The target is a carrier domain-containing protein from Bacteroidota.

Target sequence: MTMKNQAIAIKRPLQDQIVNTISWTLNIAPQRLLPYTHFVDDLHLDDLDMMLLIAALENHLDVYLTPEQVASIETIADVTRCFSSN

Starting minibinder sequence: SLDIEYRLEVIEVLLKRLKSLKDSPVYKKAKESYEKIEKNEEPTIKEVIDLKNKVVNFYLDARKKGELKEVENQ

Computed backbone of the complex, before any changes:
Amino acid sequence: MTMKNQAIAIKRPLQDQIVNTISWTLNIAPQRLLPYTHFVDDLHLDDLDMMLLIAALENHLDVYLTPEQVASIETIADVTRCFSSN
Amino acid sequence: SLDIEYRLEVIEVLLKRLKSLKDSPVYKKAKESYEKIEKNEEPTIKEVIDLKNKVVNFYLDARKKGELKEVENQ
């Protein structure tokens, strides 16, 4: 009994949820989604891609950003910041 | 408010991209709902968010199925 490890439920941090949602929504390998990755300069996303990314995250996390917050997003770290502070 | 207007813009942009599916019951209902909300003097943020979520999900599903004709936005 004591020698068998029980599976420990590990809470998935918000950052992992954000990366997974972006990866699924835009079909981008998670390895390309690092905190300093720029959506426009590095991933070449257009305005529609950005709109879909934000909307999918809002839907999945049930958190809704202000237009000012949306305008402030340039990197993955910016997304994490915006959804953490709500 | 700005939150409502921003969300309505999202809905409008996506519905324009979905015009190839204009005969779909989902499209028709979403378009009708959008027009009612746009003309409403006091739409609630909940109504707008609910519609936005439905339109986003519809768009993503259509894109994954390859049903969006739009090669490029002209």

Every structure and every effect on binding described here was predicted by computer, and none was measured.

The first variant, Y6I/L60N, came out far behind the starting design in the prediction. Originally, the binder's Tyr6, in its first helix, had rested against target Pro67 and Val70, while Leu60, in its third helix, had touched target Thr25. The variant could not be placed on the target with confidence, so it had no reliable contacts to compare. Losing an aromatic ring and making a greasy side chain polar could each have hurt, but their effects could not be separated.

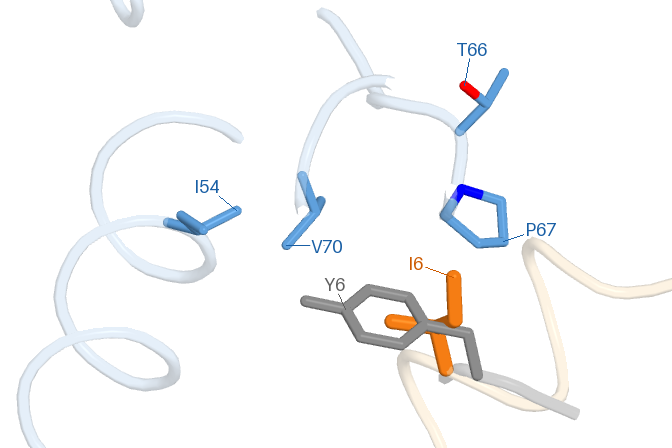
Y6I is shown beside target Ile54, Thr66, Pro67 and Val70, with the old side chain in gray, the new one in orange and target residues in blue. Dashes in these pictures mark polar contacts in a single prediction; the description keeps to bonds found in a majority of the models.

N53E, also made from the starting design, was predicted to bind more weakly. In the binder's third helix, Asn53 had lain against target Asn59 and formed a hydrogen bond with target Tyr64. Glutamate kept the first contact but lost the hydrogen bond. A neutral amide can both donate and accept such bonds, whereas a carboxylate only accepts, and its charge may have been unwelcome on this acidic target.

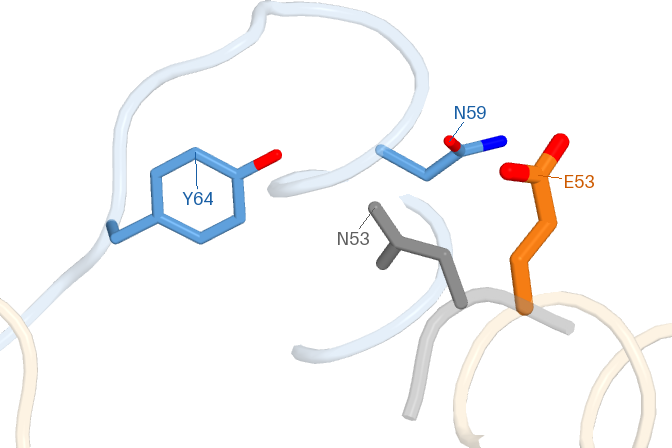
N53E is shown with target Asn59 and Tyr64.

V56F ranked far worse. Binder Val56, one helical turn further on, had sat against target Ala55, and with phenylalanine in its place the prediction found no convincing arrangement of the complex. Valine facing alanine suggested a close approach between two helices, probably too close to admit a ring.

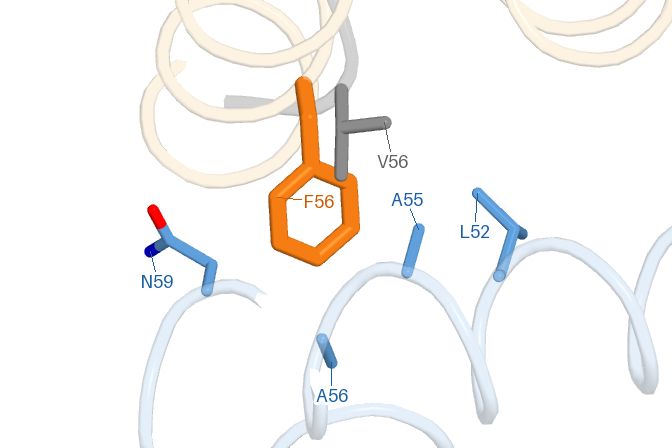
V56F is shown with target Leu52, Ala55, Ala56 and Asn59.

L60I came out ahead in the prediction. Where the binder's leucine had touched target Thr25, isoleucine reached Trp24 as well. The two side chains are equal in size and similarly hydrophobic, so branching nearer the backbone presumably gave a better fit, enough to outweigh the loss of a hydrogen bond from binder Arg63 to the backbone of target Thr25. This variant became the parent sequence, the best so far and the basis for the next changes.

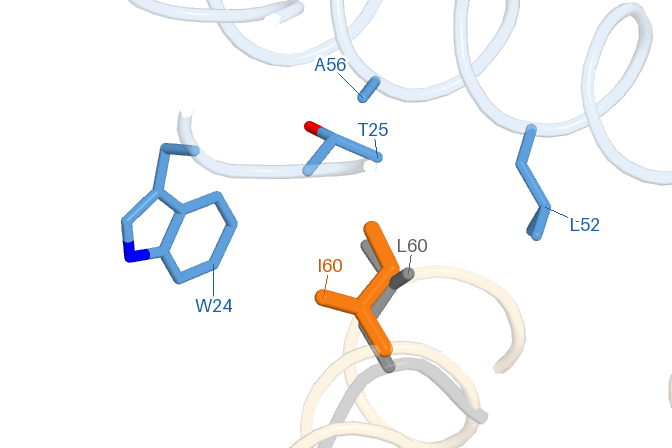
L60I is shown with target Trp24, Thr25, Leu52 and Ala56.

Y6F/L14F, two changes in the binder's first helix, was predicted to bind more tightly than that parent. Phe6 met target Pro67 and Val70 just as tyrosine had. At position 14, leucine had touched only target Leu52, but phenylalanine spread across Leu48, Met51 and Leu52. Covering more of this hydrophobic helix face was a plausible source of the gain, although this variant alone could not apportion the credit. Both changes were carried forward.

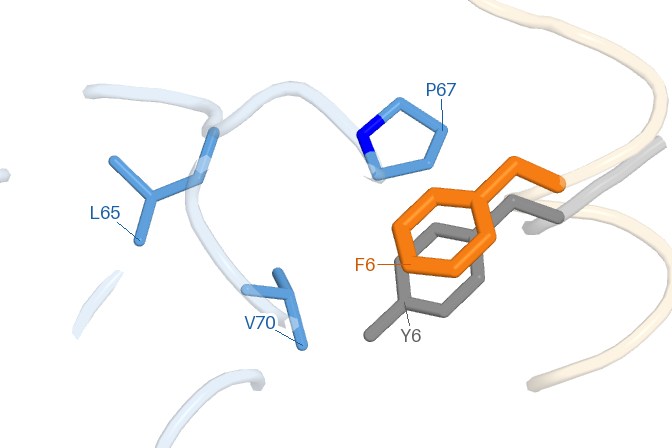
Y6F is shown with target Leu65, Pro67 and Val70.

D3E/R17H, in the same helix, was a better predicted binder again. The binder's Asp3 had only grazed target Pro67, and Glu3 made no lasting contact. His17 lay against target Leu48, as arginine had before it. A compact, mostly uncharged ring might suit a leucine neighbour, and glutamate generally favors a helix more than aspartate does, but the contacts did not explain the improvement. The pair entered the parent sequence together.

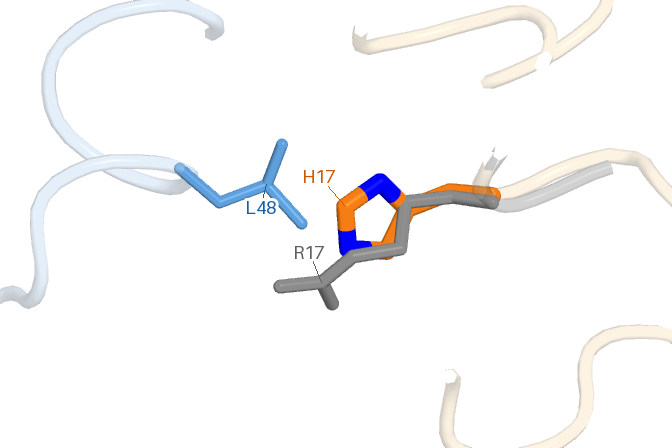
R17H is shown with target Leu48.

K64L ranked worse than the updated parent. Lys64, in the binder's third helix, had done two jobs at target Trp24, leaning on the residue and donating a hydrogen bond to its backbone. Leucine preserved the packing, but its side chain had no donor. Hydrophobic contact alone was apparently not enough, and the lysine stayed.

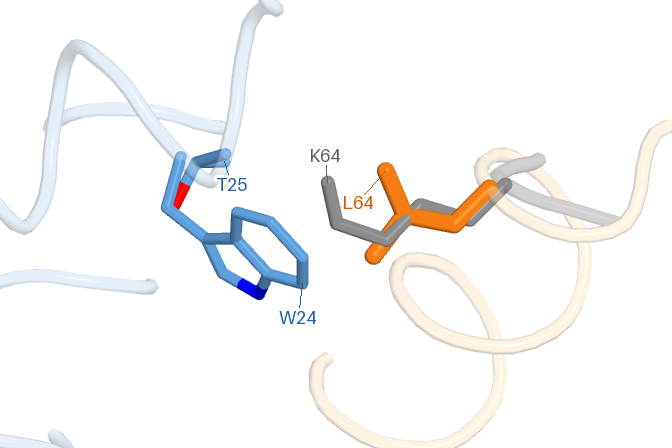
K64L is shown with target Trp24 and Thr25.

V71S left predicted binding essentially unchanged. The position lay in a loop near the binder's C-terminus, where neither valine nor serine held a contact with the target. Making it more polar offered no evident advantage, and the change was not kept.

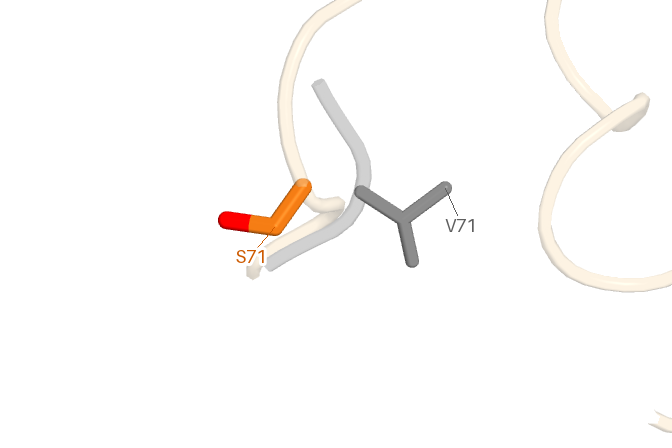
V71S is shown, with no target residue near enough to be drawn.

D61L/E72N likewise ranked about level with the parent sequence. Binder position 61 was in the third helix and position 72 in the terminal loop, and neither engaged the target consistently, before or after. Removing two negative charges away from the contact surface seemed to matter little, so the parent stood.

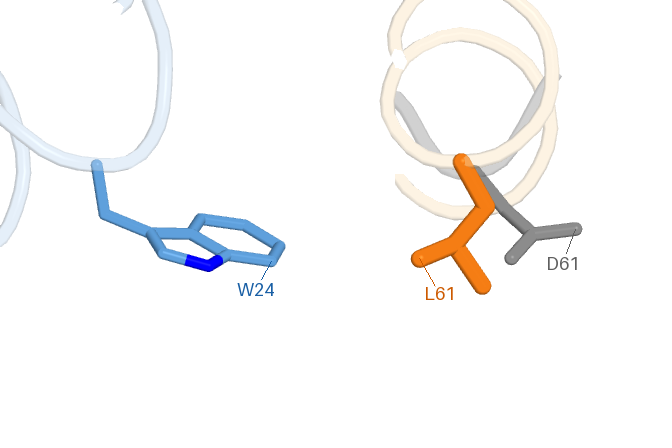
D61L is shown with target Trp24.

F6Y, which restored the binder's original tyrosine, made no appreciable difference in the prediction. Either ring lay against target Pro67 and Val70, so the hydroxyl appeared dispensable. This also suggested that L14F had supplied the earlier gain from Y6F/L14F. The parent sequence kept Phe6.

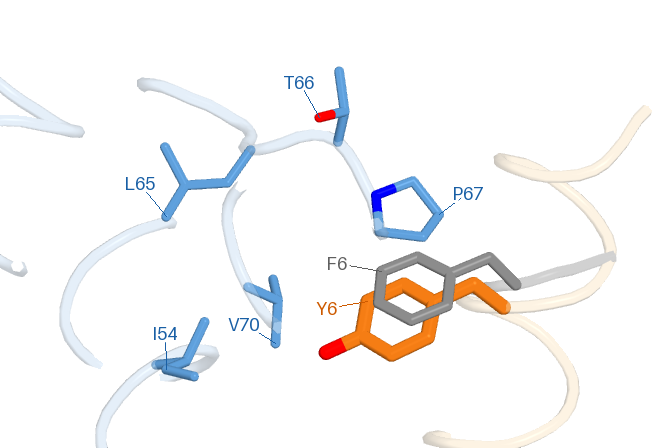
F6Y is shown with target Ile54, Leu65, Thr66, Pro67 and Val70.

F6A was a poorer predicted binder. Alanine lost target Val70 and only brushed Pro67, both of which the binder's phenylalanine had covered. Aromatic rings often sit well against the ring of proline, and a methyl group was presumably too short to span this patch. The change was dropped.

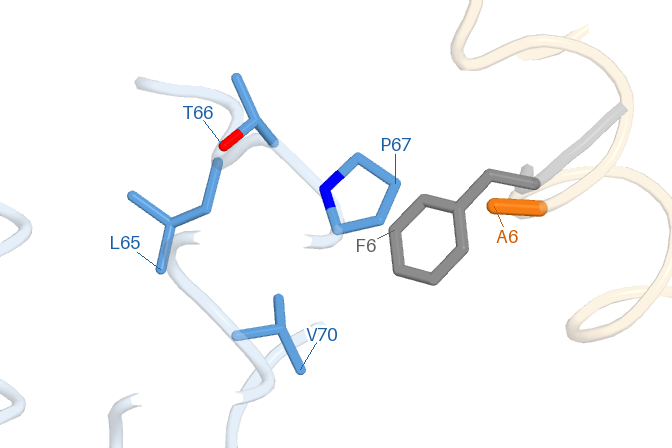
F6A is shown with target Leu65, Thr66, Pro67 and Val70.

With E42D, the ranking hardly moved. This change shortened an acidic side chain in a binder loop while preserving its charge, and neither version had a stable partner on the target. The parent sequence remained as it was.

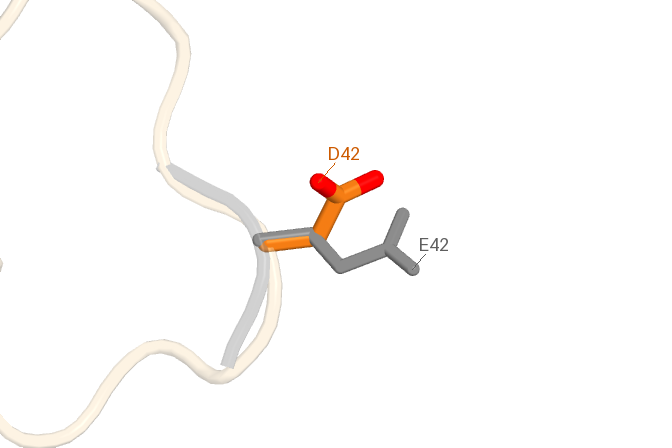
E42D is shown, with no target residue within drawing range.

R63Y/K64I fell far behind in the prediction. In the current parent, binder Arg63 formed a salt bridge with target Asp49 and lay against Leu52. Tyrosine gave up both for glancing contact with target Thr25 and Leu26. Next door, Ile64 still touched target Trp24 but lost the backbone hydrogen bond, as leucine had. The setback was larger than for K64L, which suggested that Arg63 mattered too, though it was never changed alone. Both basic residues were retained.

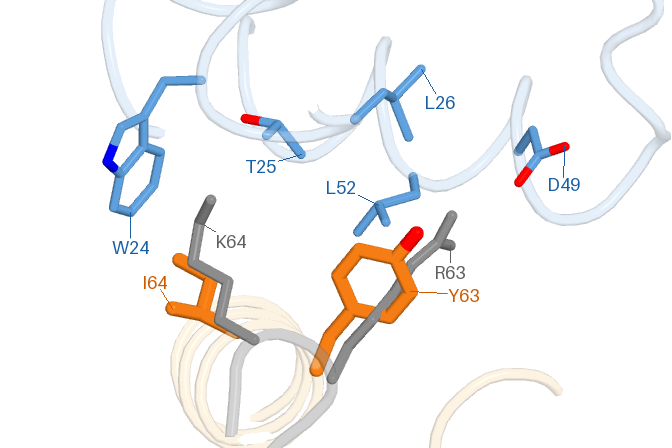
R63Y/K64I is shown with target Trp24, Thr25, Leu26, Asp49 and Leu52.

For F6Y/Y59V, the prediction was weaker binding. Tyr59, in the binder's third helix, had covered target Leu48 and Leu52, whereas valine reached only Leu52. Binder Tyr6 touched target Pro67 but not Val70 this time. Elsewhere, binder Phe14 gained contact with target Ala55, and binder Asn57 lost its hydrogen bond to target Asn59. Since F6Y alone had been neutral, the smaller side chain at position 59 was the likelier cause, perhaps because it let the interface shift. Neither change was adopted.

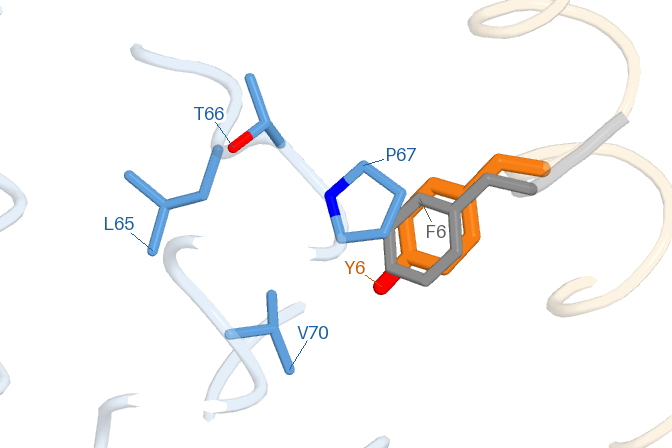
F6Y is shown with target Leu65, Thr66, Pro67 and Val70.

H17S/N53L ranked much worse than the parent sequence. At binder position 17, serine scarcely reached target Leu48, on which histidine had rested. Binder Leu53 stayed against target Asn59 but could not supply asparagine's hydrogen bond to target Tyr64, and the bond from binder Asn57 to target Asn59 disappeared too. Hydrophobic packing and polar bonding had thus both suffered, and either might have accounted for much of the drop. The parent was unchanged.

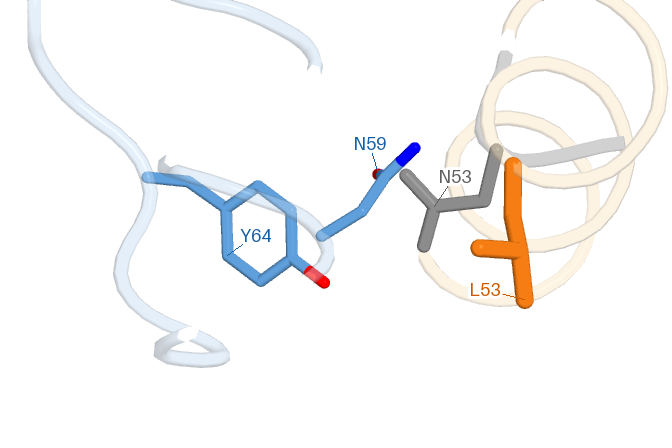
N53L is shown with target Asn59 and Tyr64.

N53Q/K64A came out behind in the prediction. The binder's Gln53 preserved the contact with target Asn59 and the hydrogen bond to target Tyr64, while adding packing on that tyrosine and a backbone hydrogen bond with Asn59. Binder Ala64, however, lost all of lysine's hold on target Trp24, and binder Ile60 slipped off the tryptophan as well. Given the result for K64L, losing the lysine probably did the damage, but glutamine was never tried alone, so its value remained open.

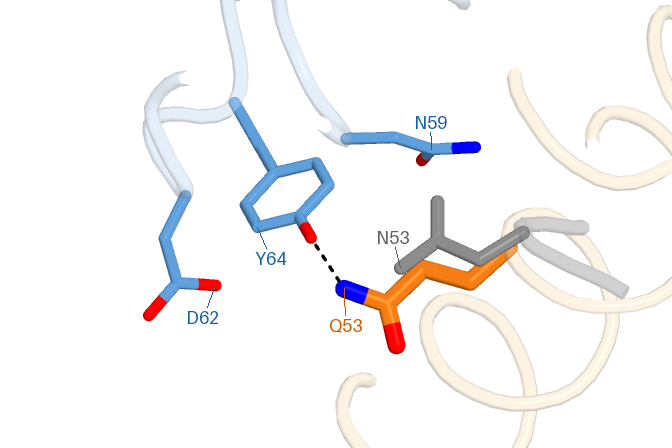
N53Q is shown with target Asn59, Asp62 and Tyr64.

The best design overall was therefore the parent sequence carrying D3E/Y6F/L14F/R17H/L60I. It ranked far better than the starting design, and its interface was predicted with confidence.

Final sequence: SLEIEFRLEVIEVFLKHLKSLKDSPVYKKAKESYEKIEKNEEPTIKEVIDLKNKVVNFYIDARKKGELKEVENQ

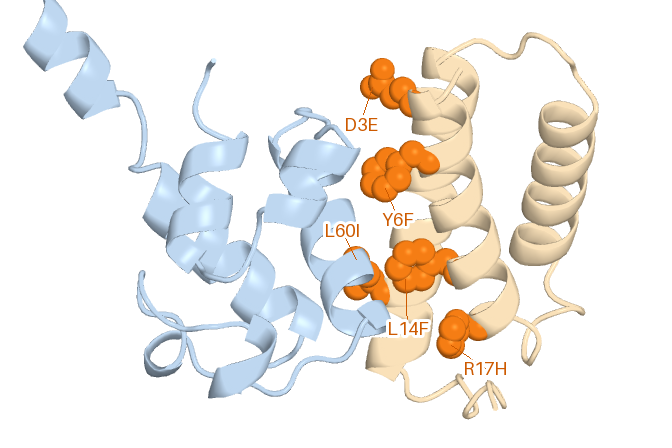
The whole final complex is shown with the target in pale blue, the binder in pale orange and the side chains that differ from the start as orange spheres.

Taken together, the predictions favored a binder whose first and third helices covered the target's hydrophobic face at Leu48, Met51 and Leu52. That meant large aromatic side chains at binder positions 14 and 59, alongside Val10, Val13 and His17. Binder position 6 did well with either phenylalanine or tyrosine against target Pro67 and Val70. Shape appeared to count elsewhere, with a compact valine at binder position 56 opposite target Ala55 and isoleucine at 60 against target Trp24, Thr25 and Leu52.

Around this core, the predictions favored keeping specific polar partners: a neutral amide at binder position 53 for target Tyr64, arginine at 63 for target Asp49, and lysine at 64 for the backbone of target Trp24. The final model also had salt bridges from binder Arg7 and Lys52 to target Glu58, a hydrogen bond from binder Asn57 to target Asn59, and binder Ile49 against target Tyr64, though none of those binder residues was varied. The changes to avoid, by these predictions, were a bulky ring at binder position 56, an acid at 53, small side chains at 6 or 59, and purely hydrophobic replacements for Lys64. Those tried away from the interface, at binder positions 42, 61, 71 and 72, offered no predicted benefit.